# Substitutions in a Two-Helix Interface Against a Mesorhizobium DUF982 Protein

## Target and binding site

The target is a DUF982 domain-containing protein from Mesorhizobium, belonging to a family named for its unknown function. The sequence modelled here may be one domain of it. Structures and outcomes alike are computed in this document; nothing in it is a laboratory measurement.

Target sequence: MLRVPQSQFLGPEDLAICQRVFDQICADAMLDRDSTDSQALALTVLTFFQRGAVDHDELLAAVLSRLEEFTKPRGEN

The site combines helical and loop residues of the target. L15, A16, F22, A42, L43 and L46 offer a largely nonpolar helical surface, with Q19, Q39 and Q50 adding polar groups. Loop residues L2, V4, F9 and L10 extend the greasy area, and R33 brings a positive charge.

The binder is a 79-residue minibinder, and it is the first baseline.

Starting binder sequence: PSEAERRRLKRILRNRLNFAFIILRILKEQYRELFGGDEARAMRTIRRQANEPVDYQRENMEDVDEGIVREFLRKVAAL

The two are predicted to dock like this:
Amino acid sequence: MLRVPQSQFLGPEDLAICQRVFDQICADAMLDRDSTDSQALALTVLTFFQRGAVDHDELLAAVLSRLEEFTKPRGEN
Amino acid sequence: PSEAERRRLKRILRNRLNFAFIILRILKEQYRELFGGDEARAMRTIRRQANEPVDYQRENMEDVDEGIVREFLRKVAAL
Repeated sequence: MLRVPQSQFLGPEDLAICQRVFDQICADAMLDRDSTDSQALALTVLTFFQRGAVDHDELLAAVLSRLEEFTKPRGEN
Repeated sequence: PSEAERRRLKRILRNRLNFAFIILRILKEQYRELFGGDEARAMRTIRRQANEPVDYQRENMEDVDEGIVREFLRKVAAL
């Protein structure tokens, strides 16, 4: 028995929200939209949207928090 | 619309459909796993879904360049 995730289907308004968040972060981080990093970002944006962060500000905050996790210094103490 | 505005609309359309393409590529892999490895079913599903971003742009954008749309759909079909 296969179960379909609730957020698997994306309507055009859903894509627009994801795109605005993606574009904003790419612009702020100066990422090339065809780069491997931007493709990983698109996956992250989609993942949080599918988990229920369907509001622009909520989605942006969730994605930025995840990215901050990867950029935190290690062993600098 | 002016020539400058047509160029602007083309850039916007390209950016939107490029993002849609990236998402559809990711969704294809999710669908393939969901469908127990059924590649053909995953492809049918994403080809059907690709019409939604196109239809949205046609309804909401003043001038939609159909060459850009055809290129996007060609890329989706090649996934």

Two binder helices meet the target. On helix 1, F19 packs against C18, Q19, F22 and A42, I23 against L15 and L46, and I26 against L43 and L46, while Q30 hydrogen-bonds to Q50. On helix 2, P53 rests on L15 and Y56 on P12. Each variant below is compared with the best design up to that point.

## 1. Variant L27V

The substitution L27V shortens a nonpolar side chain on helix 1. In the baseline, L27 makes only light contact with the target's Q8, L46 and Q50. The variant scores far below the baseline, which is kept. The model gives no reliable placement for V27. Valine's smaller size may leave the surface less well filled, but such light contacts do not explain so large a drop.

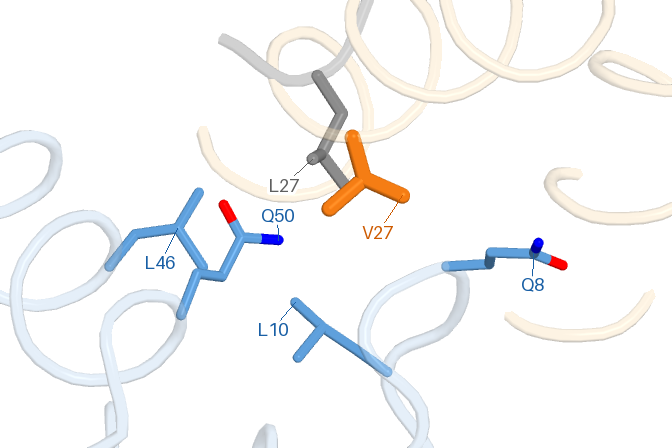
Close-up of L27V, with the old side chain in gray, the new one in orange and the target's Q8, L10, L46 and Q50 in blue. Only one of the repeated predictions is pictured each time, with dashes for its possible hydrogen bonds; the discussion ignores those that don't recur across predictions.

## 2. Variant L24F

The substitution L24F puts an aromatic ring on helix 1, where L24 has no lasting contact with the target. The modelled interaction gets much stronger, and this variant becomes the baseline. F24 now packs against the target's L15. The likely reason is size: the larger nonpolar side chain reaches a leucine that L24 does not engage.

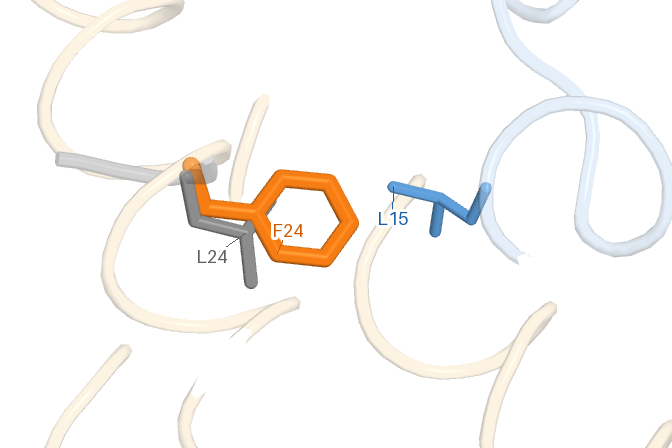
Close-up of L24F beside the target's L15.

## 3. Variant Q49M

The substitution Q49M replaces a polar side chain on helix 2 with a nonpolar one of similar length. Q49 lightly touches the target's L10. The change is predicted to be severely harmful, and the baseline stays in place. M49 has no trustworthy position in the model. Methionine lacks glutamine's polar amide, which may matter here, though the slight original contact does not account for the size of the loss.

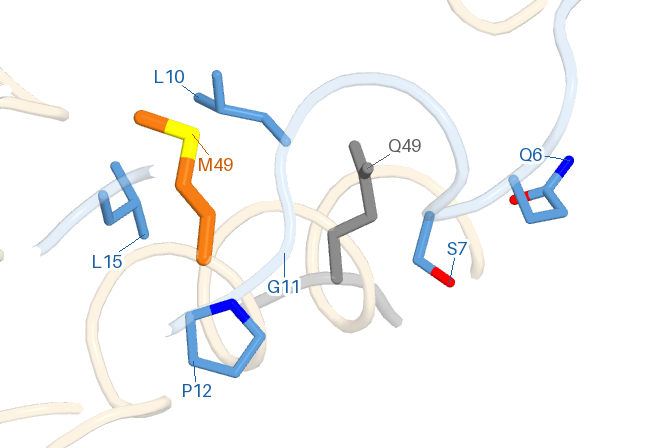
Close-up of Q49M, laid onto the earlier design's pose, near the target's L10, P12 and L15.

## 4. Variant L34M

The substitution L34M exchanges one nonpolar side chain for another, more flexible one near the end of helix 1. L34 has no steady contact with the target in the baseline. The variant scores level with the baseline and is not carried forward. M34 packs against the target's P5, but this added contact brings no predicted gain. The similar character of the two side chains probably explains why the change is harmless.

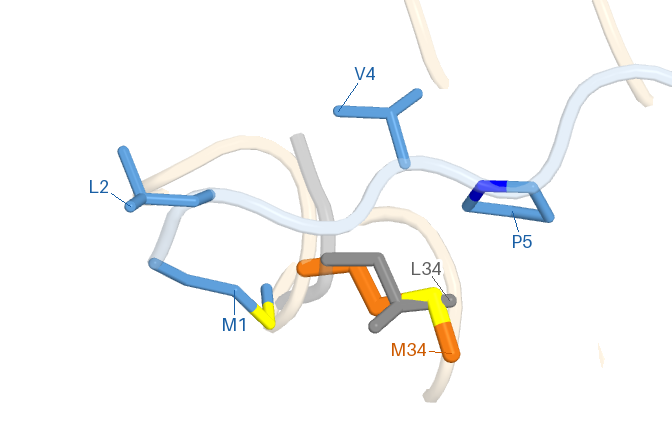
Close-up of L34M near the target's L2, V4 and P5.

## 5. Variant R16K + Q49M

This variant pairs R16K on helix 1 with Q49M on helix 2. R16 packs against the target's Q19, and Q49 touches L10 lightly. Together the substitutions score far below the baseline, which remains unchanged. Neither new side chain is placed with confidence. Q49M is already predicted to be harmful alone, so it may account for the result; the effect of R16K, which keeps the positive charge, cannot be separated.

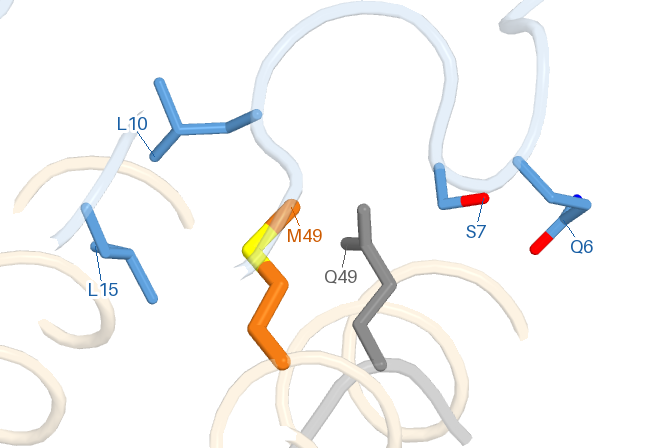
Close-up of Q49M, laid onto the earlier design's pose, near the target's L10 and L15.

## 6. Variant I26R + Q49M

Here I26R, on helix 1, joins Q49M on helix 2. I26 packs against the target's L43 and L46, whereas Q49 only grazes L10. The modelled interaction becomes much weaker, and the baseline is retained. The model is unsure where either new side chain goes. A charged arginine is a poor chemical match for two leucines, which may add to the harm, but Q49M again prevents a separate verdict on I26R.

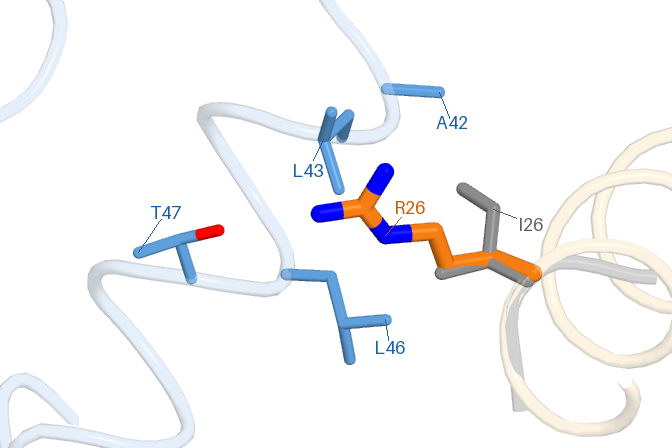
Close-up of I26R, laid onto the earlier design's pose, near the target's A42, L43 and L46.

## 7. Variant F19Y

The substitution F19Y keeps the aromatic ring on helix 1 and adds a hydroxyl group. F19 packs against the target's C18, Q19 and F22. Even this small change scores far below the baseline, so F19 stays. Y19 has no dependable placement. A plausible reason is that the added polar group is poorly accommodated where the phenylalanine packs closely.

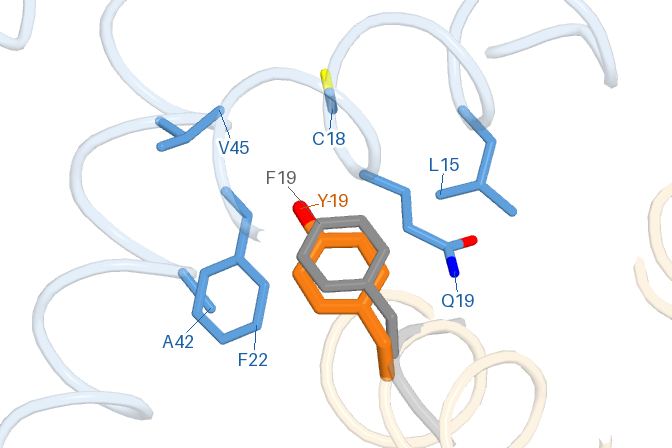
Close-up of F19Y near the target's C18, Q19, F22 and A42.

## 8. Variant F19Y + I26R

This variant combines F19Y and I26R, both on helix 1. F19 packs against the target's C18, Q19 and F22, and I26 against L43 and L46. The pair is predicted to be strongly harmful, leaving the baseline as it was. Neither replacement settles into a clear position. F19Y alone gives a similarly large predicted loss, so it may be enough to explain this one, and the share due to I26R remains unknown.

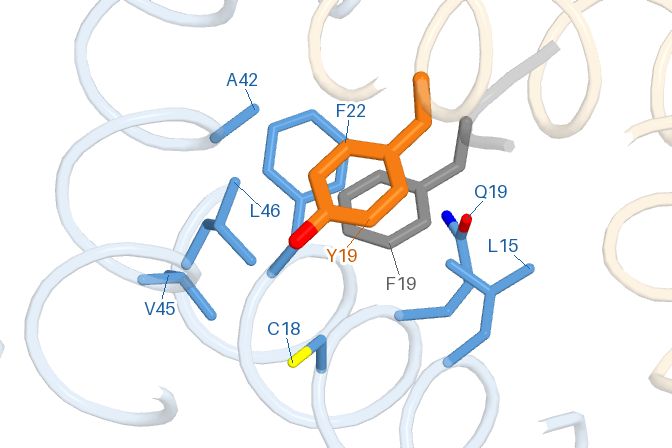
Close-up of F19Y near the target's C18, Q19, F22 and A42.

## 9. Variant Q30S + Q49W

The substitutions are Q30S on helix 1 and Q49W on helix 2. Q30 hydrogen-bonds to the target's Q50, and Q49 lightly meets L10. The variant scores far below the baseline, which is not replaced. The positions of S30 and W49 are both uncertain. Serine is shorter than glutamine and may not reach Q50, while tryptophan is much bulkier than the glutamine it replaces; the two effects cannot be told apart.

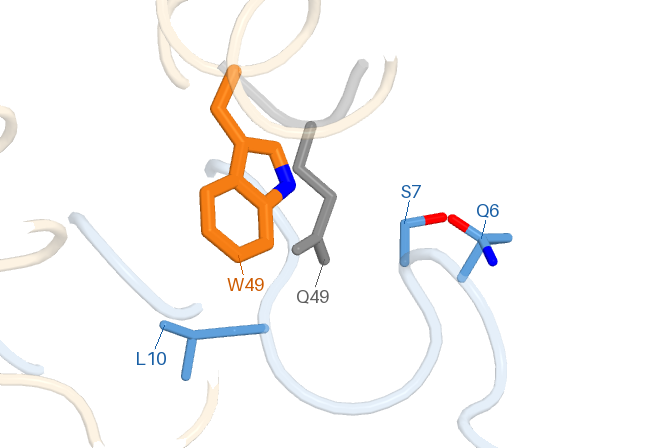
Close-up of Q49W, laid onto the earlier design's pose, near the target's Q6, S7 and L10.

## 10. Variant N15E + P53Y

N15E introduces a negative charge on helix 1, and P53Y introduces an aromatic side chain on helix 2. N15 lightly touches the target's Q19 and R33, and P53 packs against L15. The modelled interaction gets much stronger, and the double variant becomes the baseline. Y53 packs against P12, L15 and A16, while E15 still only brushes R33. Elsewhere, F19 gains packing on L15 and A42, and I23 on A42, although E52 loses its contact with P12. The broader reach of Y53 is a likely contributor, but the substitutions were not tested apart.

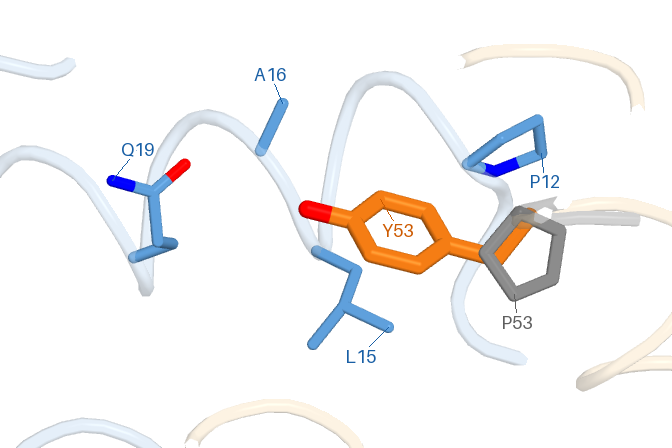
Close-up of P53Y near the target's P12, L15, A16 and Q19.

## 11. Variant L27Y + Q30H

Two helix 1 residues change together, L27Y and Q30H. In the current baseline, L27 packs against the target's L10 and L46, and Q30 hydrogen-bonds to Q50. The variant scores far below the baseline, so neither substitution is kept. Y27 packs against F9 and L46, and its side chain hydrogen-bonds to the backbone of L10. H30 makes no steady contact, Q49 loses its own hydrogen bond to the L10 backbone, F19 loses L15, and E15 comes near the like-charged D23. The new tyrosine contacts probably do not compensate for these losses.

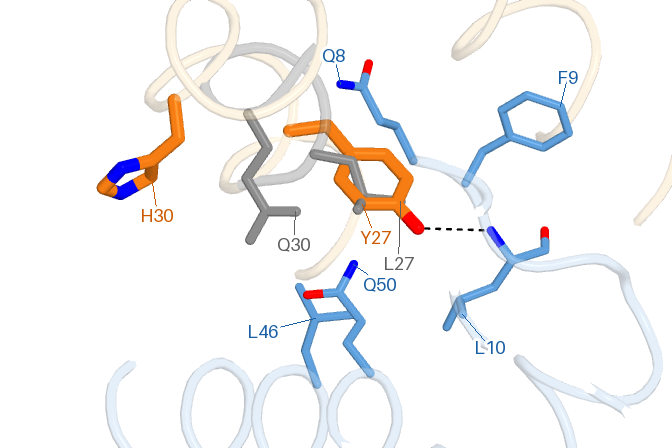
Close-up of L27Y and Q30H near the target's F9, L10, L46 and Q50.

## 12. Variant E15Q + R25K

Both substitutions lie on helix 1: E15Q removes a negative charge, and R25K keeps a positive one. E15 brushes the target's R33, while R25 hydrogen-bonds to Q39. The pair is predicted to be harmless, scoring about the same as the baseline, which is retained. Q15 still touches R33 lightly, but K25 has no lasting contact. The hydrogen bond to Q39 may therefore matter little, unless the two changes offset each other.

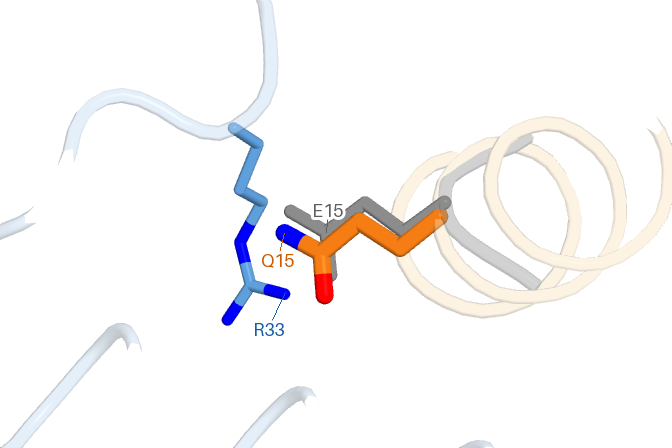
Close-up of E15Q near the target's R33.

## 13. Variant R16E + Y53R

R16E reverses a charge on helix 1, and Y53R replaces an aromatic ring on helix 2 with a charged chain. R16 packs against the target's Q19; Y53 packs against P12, L15 and A16. The variant scores plainly below the baseline, which stands. E16 still packs against Q19 but lies near D23, another negative charge. R53 keeps only L15, and F19 loses its contact with that same leucine. Charge repulsion and reduced packing may both contribute, in unknown proportions.

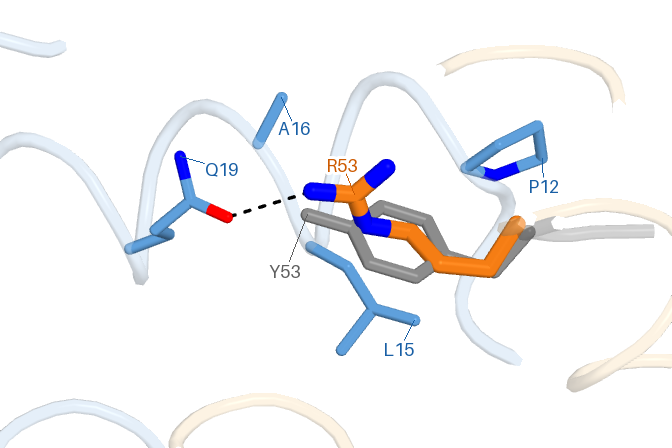
Close-up of Y53R near the target's P12, L15, A16 and Q19.

## 14. Variant F19R

The substitution F19R exchanges helix 1's phenylalanine for a long, positively charged side chain. F19 packs against the target's L15, C18, Q19, F22 and A42. The modelled interaction gets much weaker, and F19 is retained. R19 forms a salt bridge with D23 and packs against F22 and R33, but it also sits close to the like charge of R33. I23 loses A42, while L34 gains contact with Q8. The salt bridge probably cannot replace the nonpolar packing that is lost.

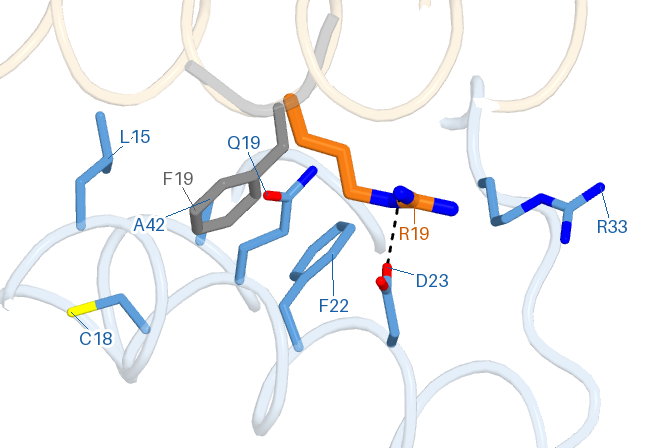
Close-up of F19R near the target's F22, D23, R33 and A42.

## 15. Variant I26L + R41M

I26L rearranges a nonpolar side chain on helix 1, and R41M removes a charge on helix 2. I26 packs against the target's L43 and L46, whereas R41 has no steady contact. The variant scores about level with the baseline and does not replace it. L26 holds the same leucines, and M41 remains without a lasting contact. Isoleucine and leucine are alike in size and polarity, which fits the absence of a clear change.

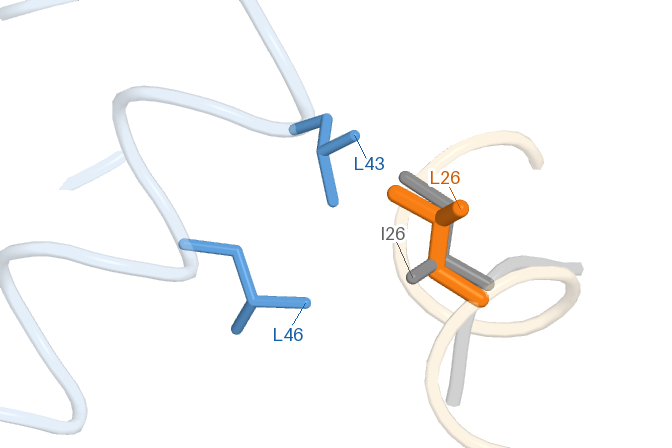
Close-up of I26L beside the target's L43 and L46.

## 16. Variant R16N + A42V

The substitutions are R16N on helix 1 and A42V on the binder's helix 2. R16 packs against the target's Q19; the binder's A42 has no steady contact. Together they are predicted to be harmless, with no clear gain, so the baseline remains. N16 still packs against Q19, V42 makes no lasting contact, and E52 gains one with P12. Keeping the Q19 contact may be why the loss of charge at position 16 is tolerated.

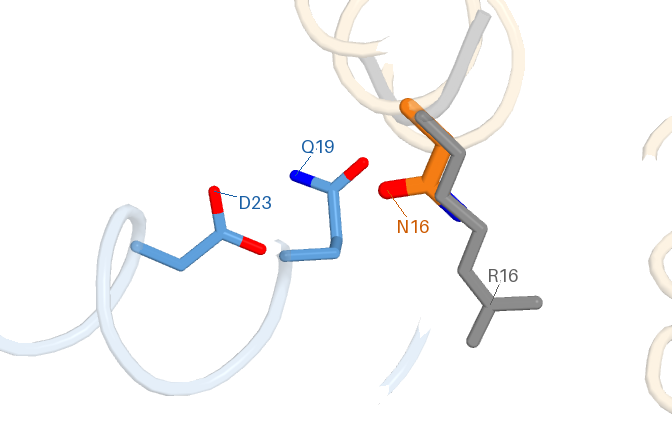
Close-up of R16N near the target's Q19 and D23.

## 17. Variant R48V + Y53W

Both substitutions are on helix 2: R48V removes a charge, and Y53W swaps one aromatic side chain for a larger one. R48 barely reaches the target's F9, while Y53 packs against P12, L15 and A16. The variant scores about the same as the baseline and is not adopted. W53 keeps all of Y53's packing partners, but V48 has no steady contact. E52 gains P12, while R25 loses its hydrogen bond to Q39 and Y56 loses E13. The shared aromatic character at position 53 probably helps preserve the interaction.

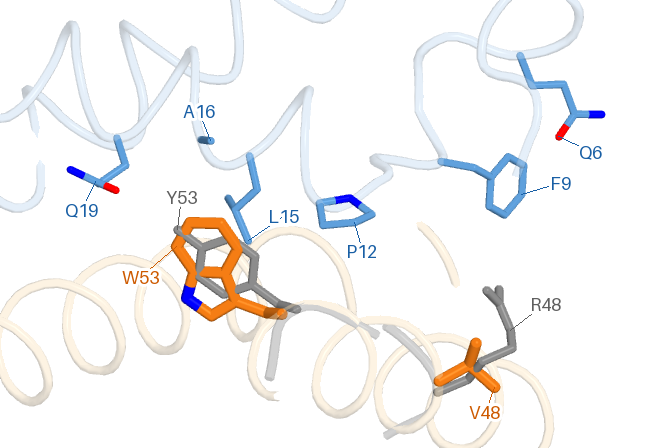
Close-up of Y53W and R48V near the target's F9, P12, L15 and A16.

## The best design

The best design overall is the N15E + P53Y variant built on L24F. It is predicted to interact far more strongly than the starting binder, and its modelled interface is confident.

Final binder sequence: PSEAERRRLKRILRERLNFAFIIFRILKEQYRELFGGDEARAMRTIRRQANEYVDYQRENMEDVDEGIVREFLRKVAAL

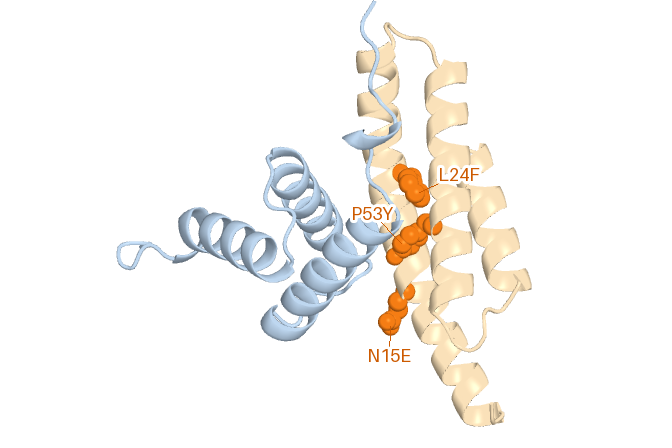
The whole final complex, with the target in pale blue, the binder in pale orange and the side chains that differ from the start as orange spheres.

## What this target wants from a binder

The predictions favor a nonpolar ridge on helix 1. Position 19 carries much of it and calls for phenylalanine: both tyrosine and arginine are predicted to be strongly harmful there on their own. Phenylalanine also suits position 24, where it packs against L15. Position 26 faces L43 and L46 and appears to accept isoleucine or leucine; arginine looks unsuitable, but it was tried only alongside other harmful changes. At position 27, leucine is favored over the smaller valine, while tyrosine fares badly in combination with Q30H.

On helix 2, an aromatic residue at position 53 is favored to cover P12, L15 and A16. Tyrosine and tryptophan seem interchangeable, while arginine does worse when paired with R16E. Nearby, Y56 adds packing on P12, E13 and A16, although no substitution tests it.

Polar side chains matter at particular points. Glutamine is favored at position 49, where its side chain can hydrogen-bond to the backbone of L10, and methionine is predicted to be harmful. Glutamine at position 30 pairs with Q50 and is worth keeping, though its replacements were tested only in combination.

Other positions look more forgiving. Position 34 accepts leucine or methionine, and position 15 seems to accept glutamate or glutamine. Asparagine appears workable at position 16, but a negative charge there risks repulsion from D23. Above all, the predictions advise against trading the nonpolar packing of F19 for a charged contact at the edge of the site.